# Side-chain replacements in a minibinder against Dongia phosphoglycolate phosphatase

The target was phosphoglycolate phosphatase from Dongia.

Target sequence: MARRQYLVFDLDGTLIDSAPDIADAVNVLLGELGRAPLELAAVKRMIGDGAPVLLERALAAAGIQEAAAGFMPRFKVFYEAASTRRTVLYPKVRESLEGFRREGRRLALCTNKPKAATELVLRHFGLVELFAAIIGGDSLPQRKPAREPLLAAIAAAGGDDAAPECALMIGDSYTDLATARAAAIEAVIIPSGYGRPADAAEQGAYHEVARFADLPPLIERLDRT

Starting minibinder sequence: MRVFVRREAMEGGNADAFFKALREGNVIFSDDEDKEVDPGEWRELTPEEVARFMDELLEARRR

Modelled complex:
């Protein structure tokens, strides 16, 4: 029986509800460009594929034709400055992560959020020391759904010789499921309304739980199979 | 990302001045750690200052 020793987590929409802060950064930018703010629900669906893609989607939704690249420097400043104001952990996240560590599991982050913003959030919540590895959206040339960030997260957490069945990718959206499949790693999805829904990836079995609190008992069951 | 604003554009030193400077082309964003500017014309903003200006703008919208 393969114990799921390496747990790799997405951040936005999985561990943290960060959409209000991200929407503030988007809407500061759009307001400076003379556009109406986007609704929170709309911005939520744009998150998950990295800050450049988020900005492209926001500009398109606002009817702005100029390329995102010209706005990226100011957007990145607003995005990082907004990163911890209204962001909260989802219920039971802290105690579940602490529990996994007490069980001797190795935790890693694999997120398309820039690494500096990721570290600010983790420090804000006092969670840095729980993670053996952090792969941010700018840590490698590739981002999710490419397999390389996930494989790098596992390797950095000490999984150099781990079999694929000893790792889980835990996320909330299509991008996480697609990443896990590209890496041949088992996935657990906790839908949160961020990004494109995982069922839009449209294939293969994956585990789904409704809340983060359901994750520890699921992992216990998986270890027995 | 380093942020520079033209000194004469920042009269008042508040969010209104910063966002006006931004609209008027008086702010430079640079990822060049070695970038040099004329300190008589340009002032570098800290991340904390930018965050404060965003907070002031967002608070004004809530009132």
């Amino acid at each position: 029986m393969a114990r799921r020793q390496y747990l790799v987590f997405d951040l936005d929409g999985t561990l943290i509800d960060s959409a209000p802060d991200i929407a503030d950064a988007v809407n500061v930018l759009l307001g400076e460009l003379g556009r109406a703010p986007l609704e929170l629900a709309a911005v939520k669906r744009m998150i998950g594929d990295g800050a450049p893609v988020l900005l492209e989607r926001a500009l398109a939704a606002a009817g702005i034709q100029e390329a995102a690249a010209g706005f990226m420097p100011r957007f990145k400043v607003f995005y990082e400055a907004a990163s911890t104001r209204r962001t909260v952990l989802y219920p039971k996240v802290r105690e579940s992560l602490e529990g996994f560590r007490r069980e001797g599991r190795r935790l890693a982050l694999c997120t398309n959020k820039p690494k500096a913003a990721t570290e600010l959030v983790l420090r804000h919540f006092g969670l840095v020391e729980l993670f053996a590895a952090i792969i941010g959206g700018d840590s490698l040339p590739q981002r999710k759904p490419a397999r390389e960030p996930l494989l790098a997260a596992i390797a950095a957490a000490g999984g150099d010789d781990a079999a694929p069945e000893c790792a889980l990718m835990i996320g909330d959206s299509y991008t996480d499921l697609a990443t896990a499949r590209a890496a041949a790693i088992e996935a657990v999805i906790i839908p949160s309304g961020y990004g494109r829904p995982a069922d839009a990836a449209e294939q293969g079995a994956y585990h789904e739980v409704a809340r983060f609190a359901d994750l520890p008992p699921l992992i216990e069951r998986l270890d027995r199979t | 990302m380093r942020v520079f604003v033209r000194r004469e554009a920042m009269e008042g030193g508040n969010a209104d001045a910063f966002f006006k400077a931004l609209r008027e082309g008086n702010v430079i964003f640079s990822d060049d750690e070695d970038k040099e500017v004329d300190p008589g014309e340009w002032r570098e903003l800290t991340p904390e200052e930018v965050a404060r200006f965003m907070d002031e703008l967002l608070e004004a919208r809530r009132r």

All structures and outcomes were predicted by a model, not measured, and real binding may differ.

## The binder's strands and second helix

Trial 1 made three replacements in the starting design: Val3→Leu, Phe29→His and Leu58→Ala. Val3, on the binder's first strand, had touched target Val77, and Phe29, on the second strand, had rested against target Pro73, Arg74 and Val77. Leu58, on the second helix, had met target Asp24 and Val28. Adding these replacements was predicted to make binding far weaker, so the starting design remained the incumbent, the best design so far and the parent of the next variant. The variant could not be placed reliably on the target. A loss of nonpolar contact at binder positions 29 and 58 was a plausible cause, but no single replacement could be blamed.

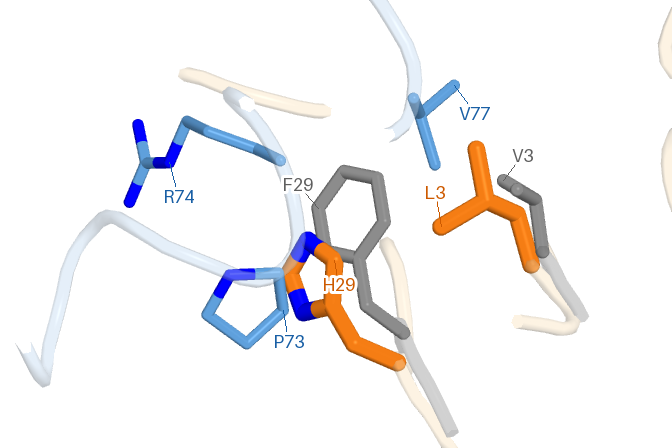
Phe29→His and Val3→Leu are overlaid on the earlier design's pose, with old side chains in gray, new ones in orange, and target Pro73, Arg74 and Val77 in blue. Only one of the repeated predictions is pictured each time, with dashes for its possible hydrogen bonds; the text counts only contacts that most of the models share.

Trial 2 made the replacement Ala51→Trp on the binder's second helix, where alanine had touched only target Ala81. The prediction classified this mutant as strongly affinity-enhancing, and it became the incumbent. The tryptophan covered target Ala81, Ala82 and Arg85, where a helix gave way to a loop. The small target alanines probably left room for the broad indole ring to bury surface that a methyl group could not reach. Binder Glu48 also took over from Asp55 as the salt-bridge partner of target Arg85. Farther along, binder Leu58 and Arg61 reached target Asn27 and Gly31, respectively, while binder Leu57 left target Val28.

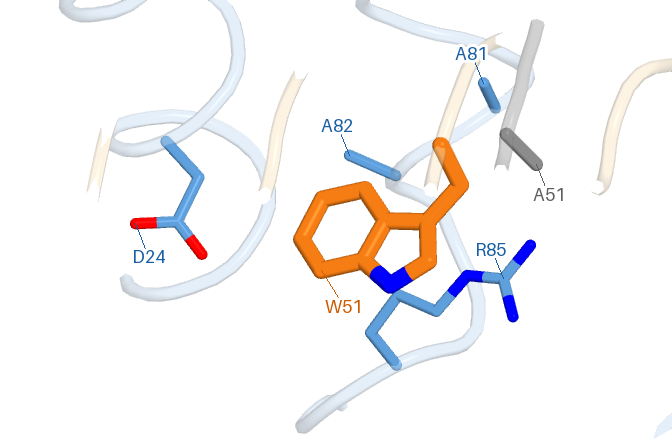
Ala51→Trp is shown with target Asp24, Ala81, Ala82 and Arg85.

Trial 3 introduced Met54→Ile one turn along the same helix. The methionine had spanned two target helices, touching Val28 on one and Phe78 on the other. Versus the incumbent, the variant was predicted to be a far weaker binder, and it was discarded. The isoleucine met target Val77, Phe78 and Ala81 but no longer Val28, and the binder shifted. Binder Val3 lost target Val77, binder Leu22 lost target Arg74, and the salt bridge to target Arg85 returned to binder Asp55. A shorter, β-branched side chain probably could not fill the space that flexible methionine had occupied.

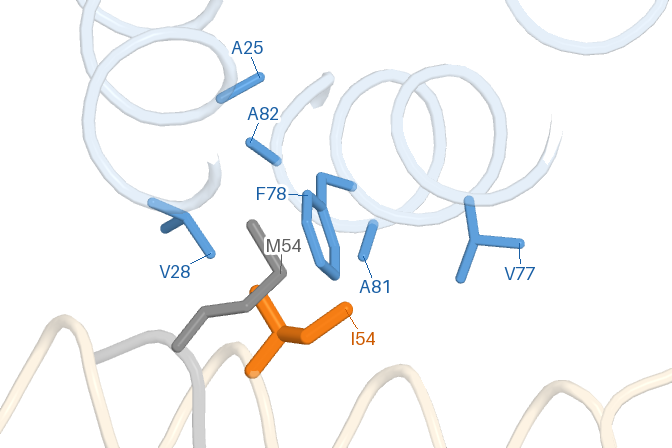
Met54→Ile is shown with target Ala25, Val28, Val77, Phe78, Ala81 and Ala82.

## Contacts near target Arg85 and Lys76

Trial 4 tested Glu48→Asp, shortening the second-helix side chain that had paired with target Arg85. The variant was expected to bind the target about as well as the incumbent and was not kept. Aspartate formed the same salt bridge, which suggested that the long, mobile arginine could accommodate either acid.

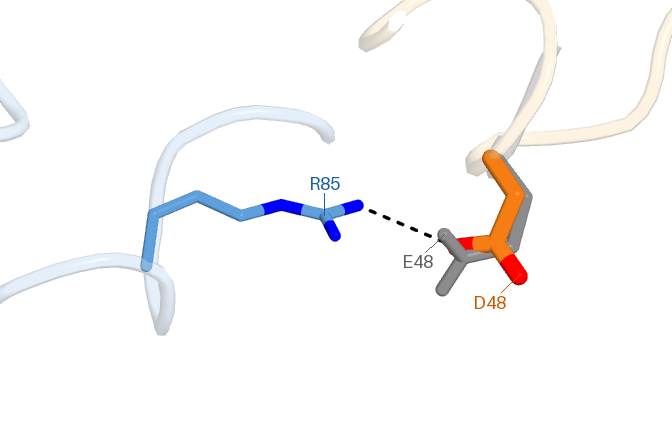
Glu48→Asp is shown with target Arg85.

Trial 5 placed Met1→Glu in the loop at the binder's N-terminus, where methionine had lain against target Pro73 and Val77. The replacement left predicted binding about equally strong, and Met1 was retained. The glutamate touched target Lys76 and Val77, formed a salt bridge with that lysine and made a backbone hydrogen bond to target Glu80. These polar gains may only have offset the lost nonpolar contact and the cost of drawing a charge away from water.

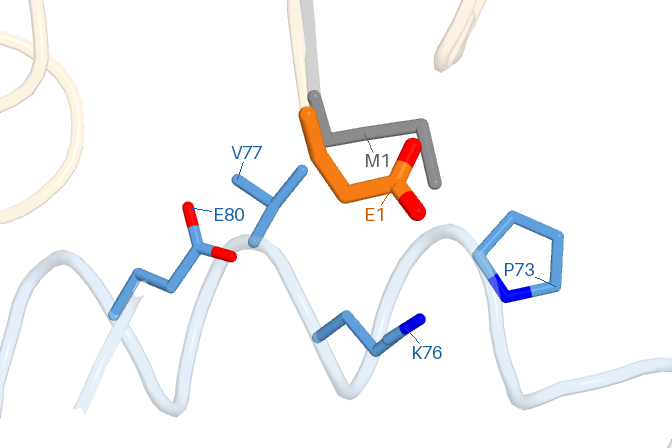
Met1→Glu is shown with target Pro73, Lys76, Val77 and Glu80.

## The surface around target Ala81

Trial 6 combined Val50→Ile, Trp51→Ser and Arg61→Val, all on the binder's second helix. Val50 had touched target Val77 and Ala81, and Trp51 had covered target Ala81, Ala82 and Arg85. Arg61 had met target Gly31 and donated a hydrogen bond to the backbone of target Arg35. Carrying these replacements, the binder was expected to attach less firmly, and the incumbent stood. Binder Ile50 kept the valine's partners, but Ser51 only grazed target Ala81 and Arg85, and binder Val61 traded the arginine's contacts for target Pro37. Target Arg85 again paired with binder Asp55 instead of Glu48. Loss of the indole was the likeliest cause, although this trial did not isolate it.

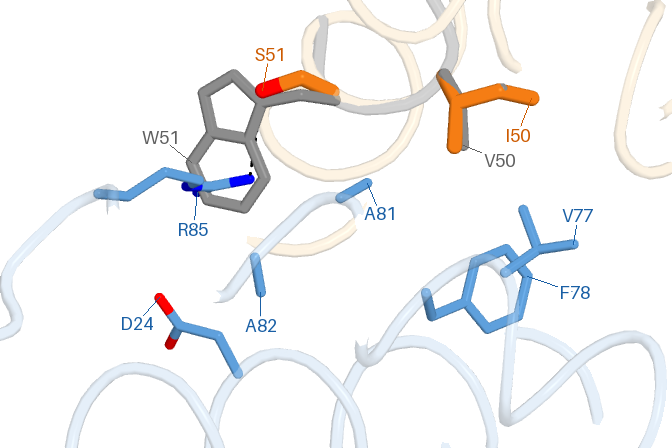
Val50→Ile and Trp51→Ser are shown with target Asp24, Val77, Phe78, Ala81, Ala82 and Arg85.

Trial 7 made the single replacement Trp51→Asp, exchanging the ring that lay over target Ala81, Ala82 and Arg85 for a short acid. Adding it was predicted to make binding far weaker, and the tryptophan stayed. No dependable bound arrangement emerged. Although target Arg85 offered an opposite charge, aspartate probably gave up much of the buried surface while bringing a carboxylate close to the target's alanines and its Asp24.

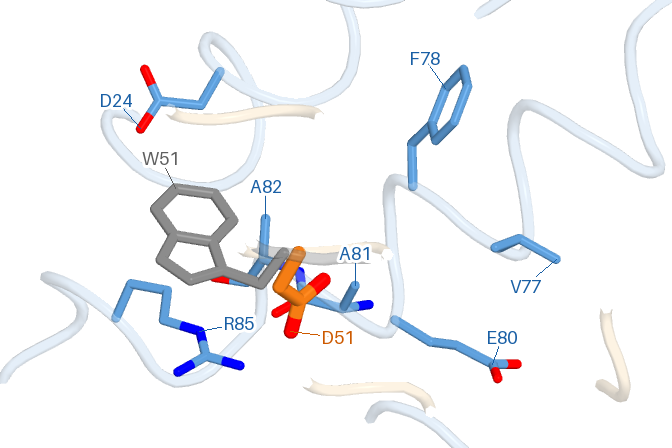
Trp51→Asp is overlaid on the earlier design's pose, with target residues including Asp24, Ala81, Ala82 and Arg85.

Trial 8 introduced Pro47→Leu early in the binder's second helix, where proline had made only marginal contact with target Ala81 and Arg85. The mutant was classified as affinity-enhancing in the prediction and became the incumbent, carrying both Leu47 and Trp51. The leucine settled against target Glu80 and Ala81, and binder Val50 gained contact with target Phe78. The longer aliphatic side chain probably extended the nonpolar patch beside the tryptophan, covering part of the glutamate's hydrocarbon stem.

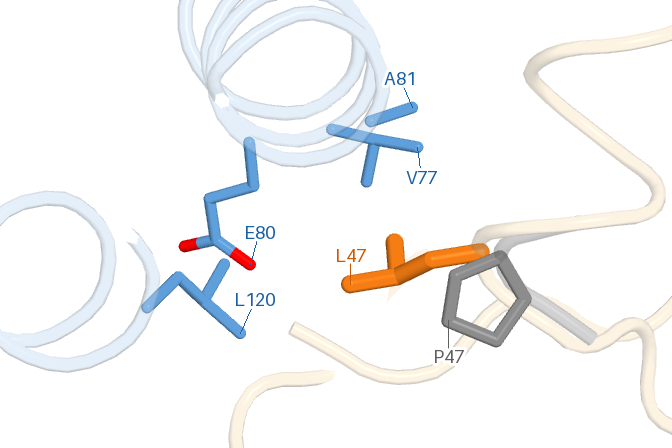
Pro47→Leu is shown with target Val77, Glu80, Ala81 and Leu120.

## The target loops at Arg85 and Pro37

Trial 9 applied Glu48→Asp to the new incumbent, in which the glutamate still paired with target Arg85. Versus that design, the variant was predicted to be an about equally good binder, and it was not adopted. The salt bridge persisted, again suggesting that the length of the acid mattered little.

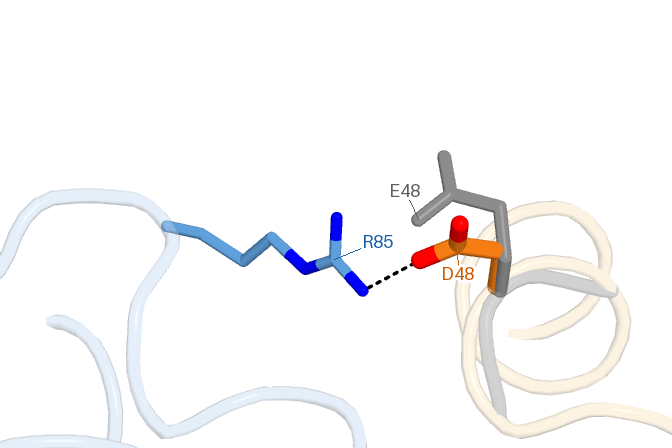
Glu48→Asp is shown beside target Arg85.

Trial 10 combined Leu22→Ile on the binder's first helix with Glu48→Asp and Arg61→Met on its second. Leu22 had touched target Glu32 and Arg74, and Glu48 had paired with target Arg85. Arg61 had contacted target Gly31 and the backbone of target Arg35. This variant was expected to bind the target better, and it became the incumbent with all three replacements.

Binder Ile22 and Asp48 kept their predecessors' partners, whereas Met61 gave up the hydrogen bond and lay along target Asn27, Gly31 and Pro37. Binder Met1 gained target Glu80 and binder Leu57 regained target Val28, while binder Val50 lost target Phe78. Methionine may have suited the uncharged glycine and proline surface better than arginine did. Glu48→Asp had been neutral alone, but the contributions of the other two replacements could not be separated.

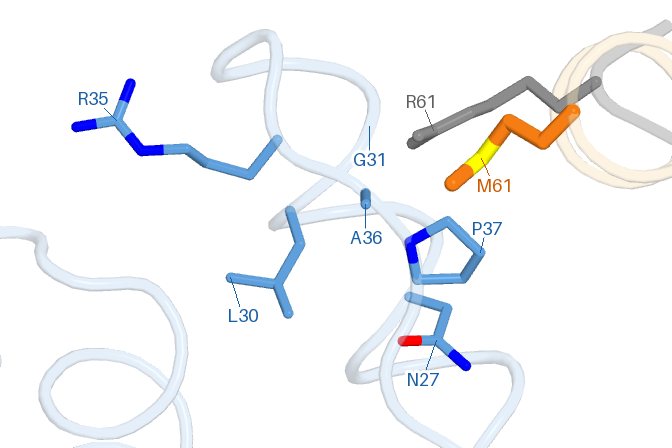
Arg61→Met is shown with target Asn27, Leu30, Gly31, Arg35, Ala36 and Pro37.

## The surface around target Glu32 and Arg74

Trial 11 made the replacement Phe19→Ala on the binder's first helix, where the ring had contacted target Val28, Glu32 and Phe78. It left the design a weaker binder in the prediction and was rejected. The alanine only brushed target Glu32. Binder Leu57 lost target Val28, although binder Val50 recovered target Phe78. The ring had probably helped to fill a nonpolar cluster between the two target helices, alongside binder Met54.

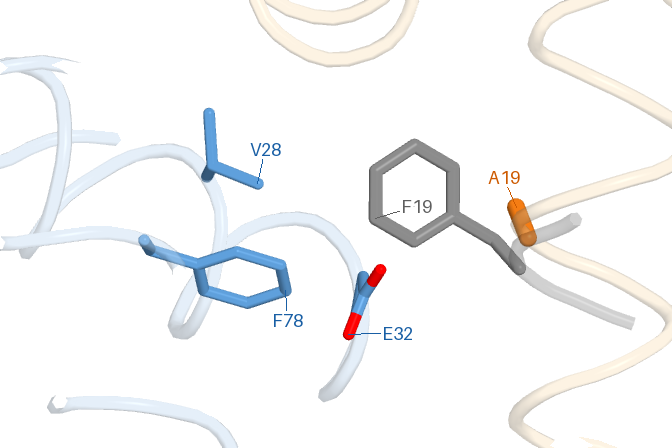
Phe19→Ala is shown with target Val28, Glu32 and Phe78.

Trial 12 combined Ile22→Lys, Val50→Phe and Arg62→Met. Ile22 had rested against target Glu32 and Arg74, and Val50 against target Val77 and Ala81. Arg62, near the binder's C-terminus, had scarcely reached target Asp24. Carrying these replacements, the binder was expected to attach far less firmly, and none was kept. Its position on the target was too uncertain for contacts to explain the result. Phenylalanine may have been too bulky for the valine's site, or lysine may have been repelled by target Arg74 despite the nearby glutamate.

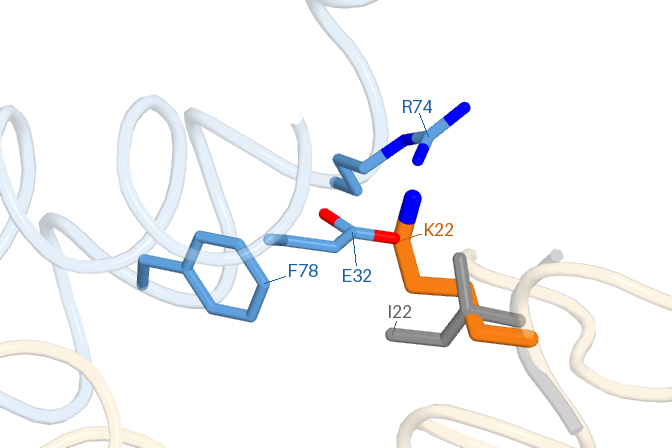
Ile22→Lys is overlaid on the earlier design's pose, with target Glu32, Arg74 and Phe78.

Trial 13 tested Phe29→Leu on the binder's second strand, where the ring had covered target Pro73, Arg74 and Val77. Adding this replacement was predicted to make binding far weaker, so Phe29 remained. The leucine touched target Lys76 and Val77. Binder Met1 left target Pro73, Lys76 and Val77 for target Leu120, while binder Arg23 gained a salt bridge with target Glu32 and contact with target Arg74. These rearrangements suggested that the flat ring had held this side of the binder in register, a role that nonpolar character alone did not fill.

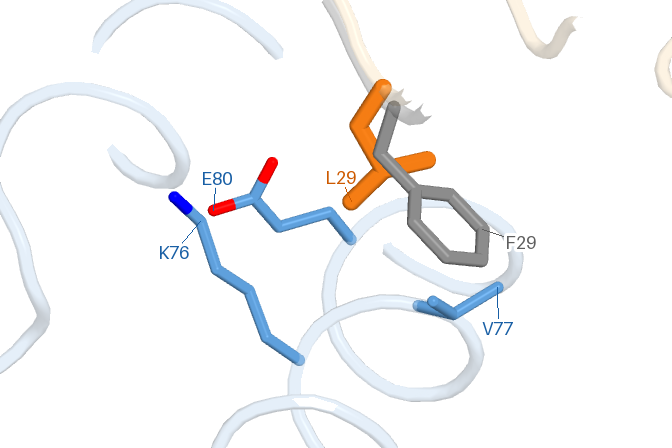
Phe29→Leu is shown with the old binder overlaid on the new pose, beside target Lys76, Val77 and Glu80.

## Contacts across both target helices

Trial 14 combined Phe4→Leu, Trp51→Ala and Met61→Arg. Phe4, on the binder's first strand, had made no consistent target contact. Trp51 had touched target Asp24, Ala81, Ala82 and Arg85, and Met61 had touched target Asn27, Gly31 and Pro37. The prediction classified the mutant as affinity-reducing, and the incumbent was unchanged. Binder Leu4 likewise lacked a steady partner, Ala51 reached only target Ala81 and Arg85, and binder Arg61 made just a hydrogen bond to the backbone of target Arg35. Target Arg85 switched from binder Asp48 to Asp55. Reduced packing at positions 51 and 61 was the probable cause, in keeping with trials 2 and 10, although an effect of Leu4 on the binder's fold could not be excluded.

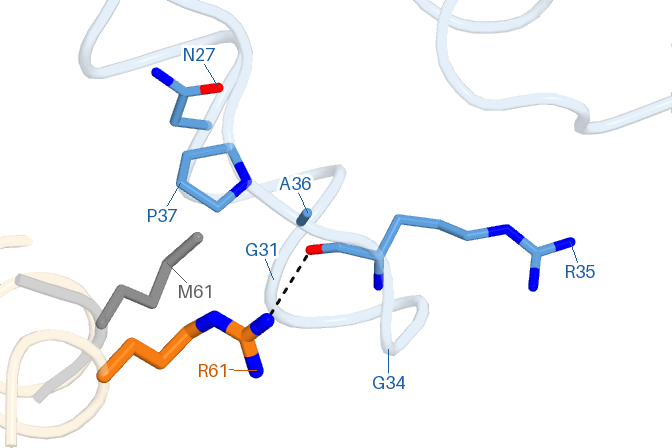
Met61→Arg is shown with target Asn27, Gly31, Gly34, Arg35, Ala36 and Pro37.

Trial 15 combined Phe18→Trp, Phe29→Thr and Met54→Val. Phe18, on the binder's first helix, had only skimmed target Phe78. Phe29 had covered target Pro73, Arg74 and Val77, and Met54 had linked target Val28 and Phe78. Versus the incumbent, the variant was predicted to be a far weaker binder, and it was set aside. The model found no trustworthy placement for it. Short, β-branched residues probably served poorly at positions 29 and 54, both of which had been sensitive to single replacements, but the share of each change was unknown.

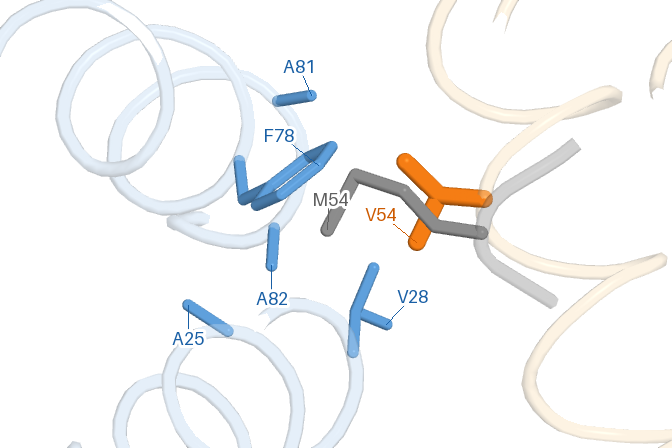
Met54→Val is shown with target Ala25, Val28, Phe78, Ala81 and Ala82.

## The whole interface

The best design overall came from trial 10. It carried Leu22→Ile, Pro47→Leu, Glu48→Asp, Ala51→Trp and Arg61→Met, and it was predicted to bind far better than the starting design, with a confidently modelled interface.

Final minibinder sequence: MRVFVRREAMEGGNADAFFKAIREGNVIFSDDEDKEVDPGEWRELTLDEVWRFMDELLEAMRR

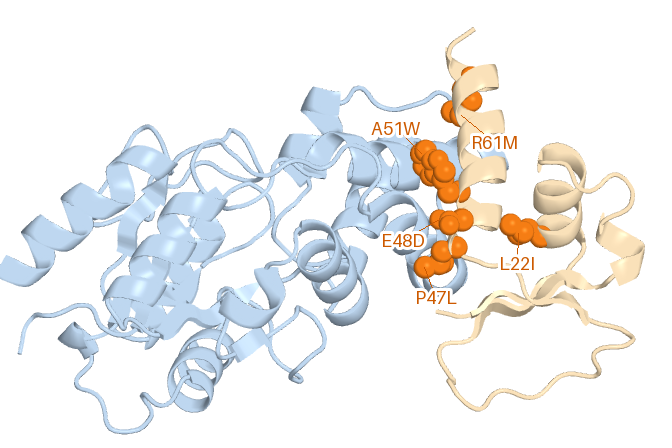
The final complex is shown with the target in pale blue, the binder in pale orange and the side chains that differ from the start as orange spheres.

The predictions favored a broad nonpolar binder face laid across the two target helices bearing Val28 and Phe78. Single replacements gave the clearest support for tryptophan at binder position 51 and leucine at 47, both beside target Ala81. They also supported methionine at 54 and phenylalanine at 19 against target Val28 and Phe78, and phenylalanine at 29 over target Pro73, Arg74 and Val77. Binder Ile22 and Met61 were favored only as part of a combination, and the aliphatic Val3, Val50, Leu57 and Leu58 completed the face without being tested singly. Either acid served at position 48 opposite target Arg85, and position 1 accepted methionine or glutamate.

The predictions disfavored small or acidic residues at binder position 51, alanine at 19, β-branched residues at 54 and every tested departure from phenylalanine at 29. At positions 29 and 54, even a seemingly conservative nonpolar replacement carried a large predicted cost, so the target appeared to require the matching shape as well as nonpolar chemistry.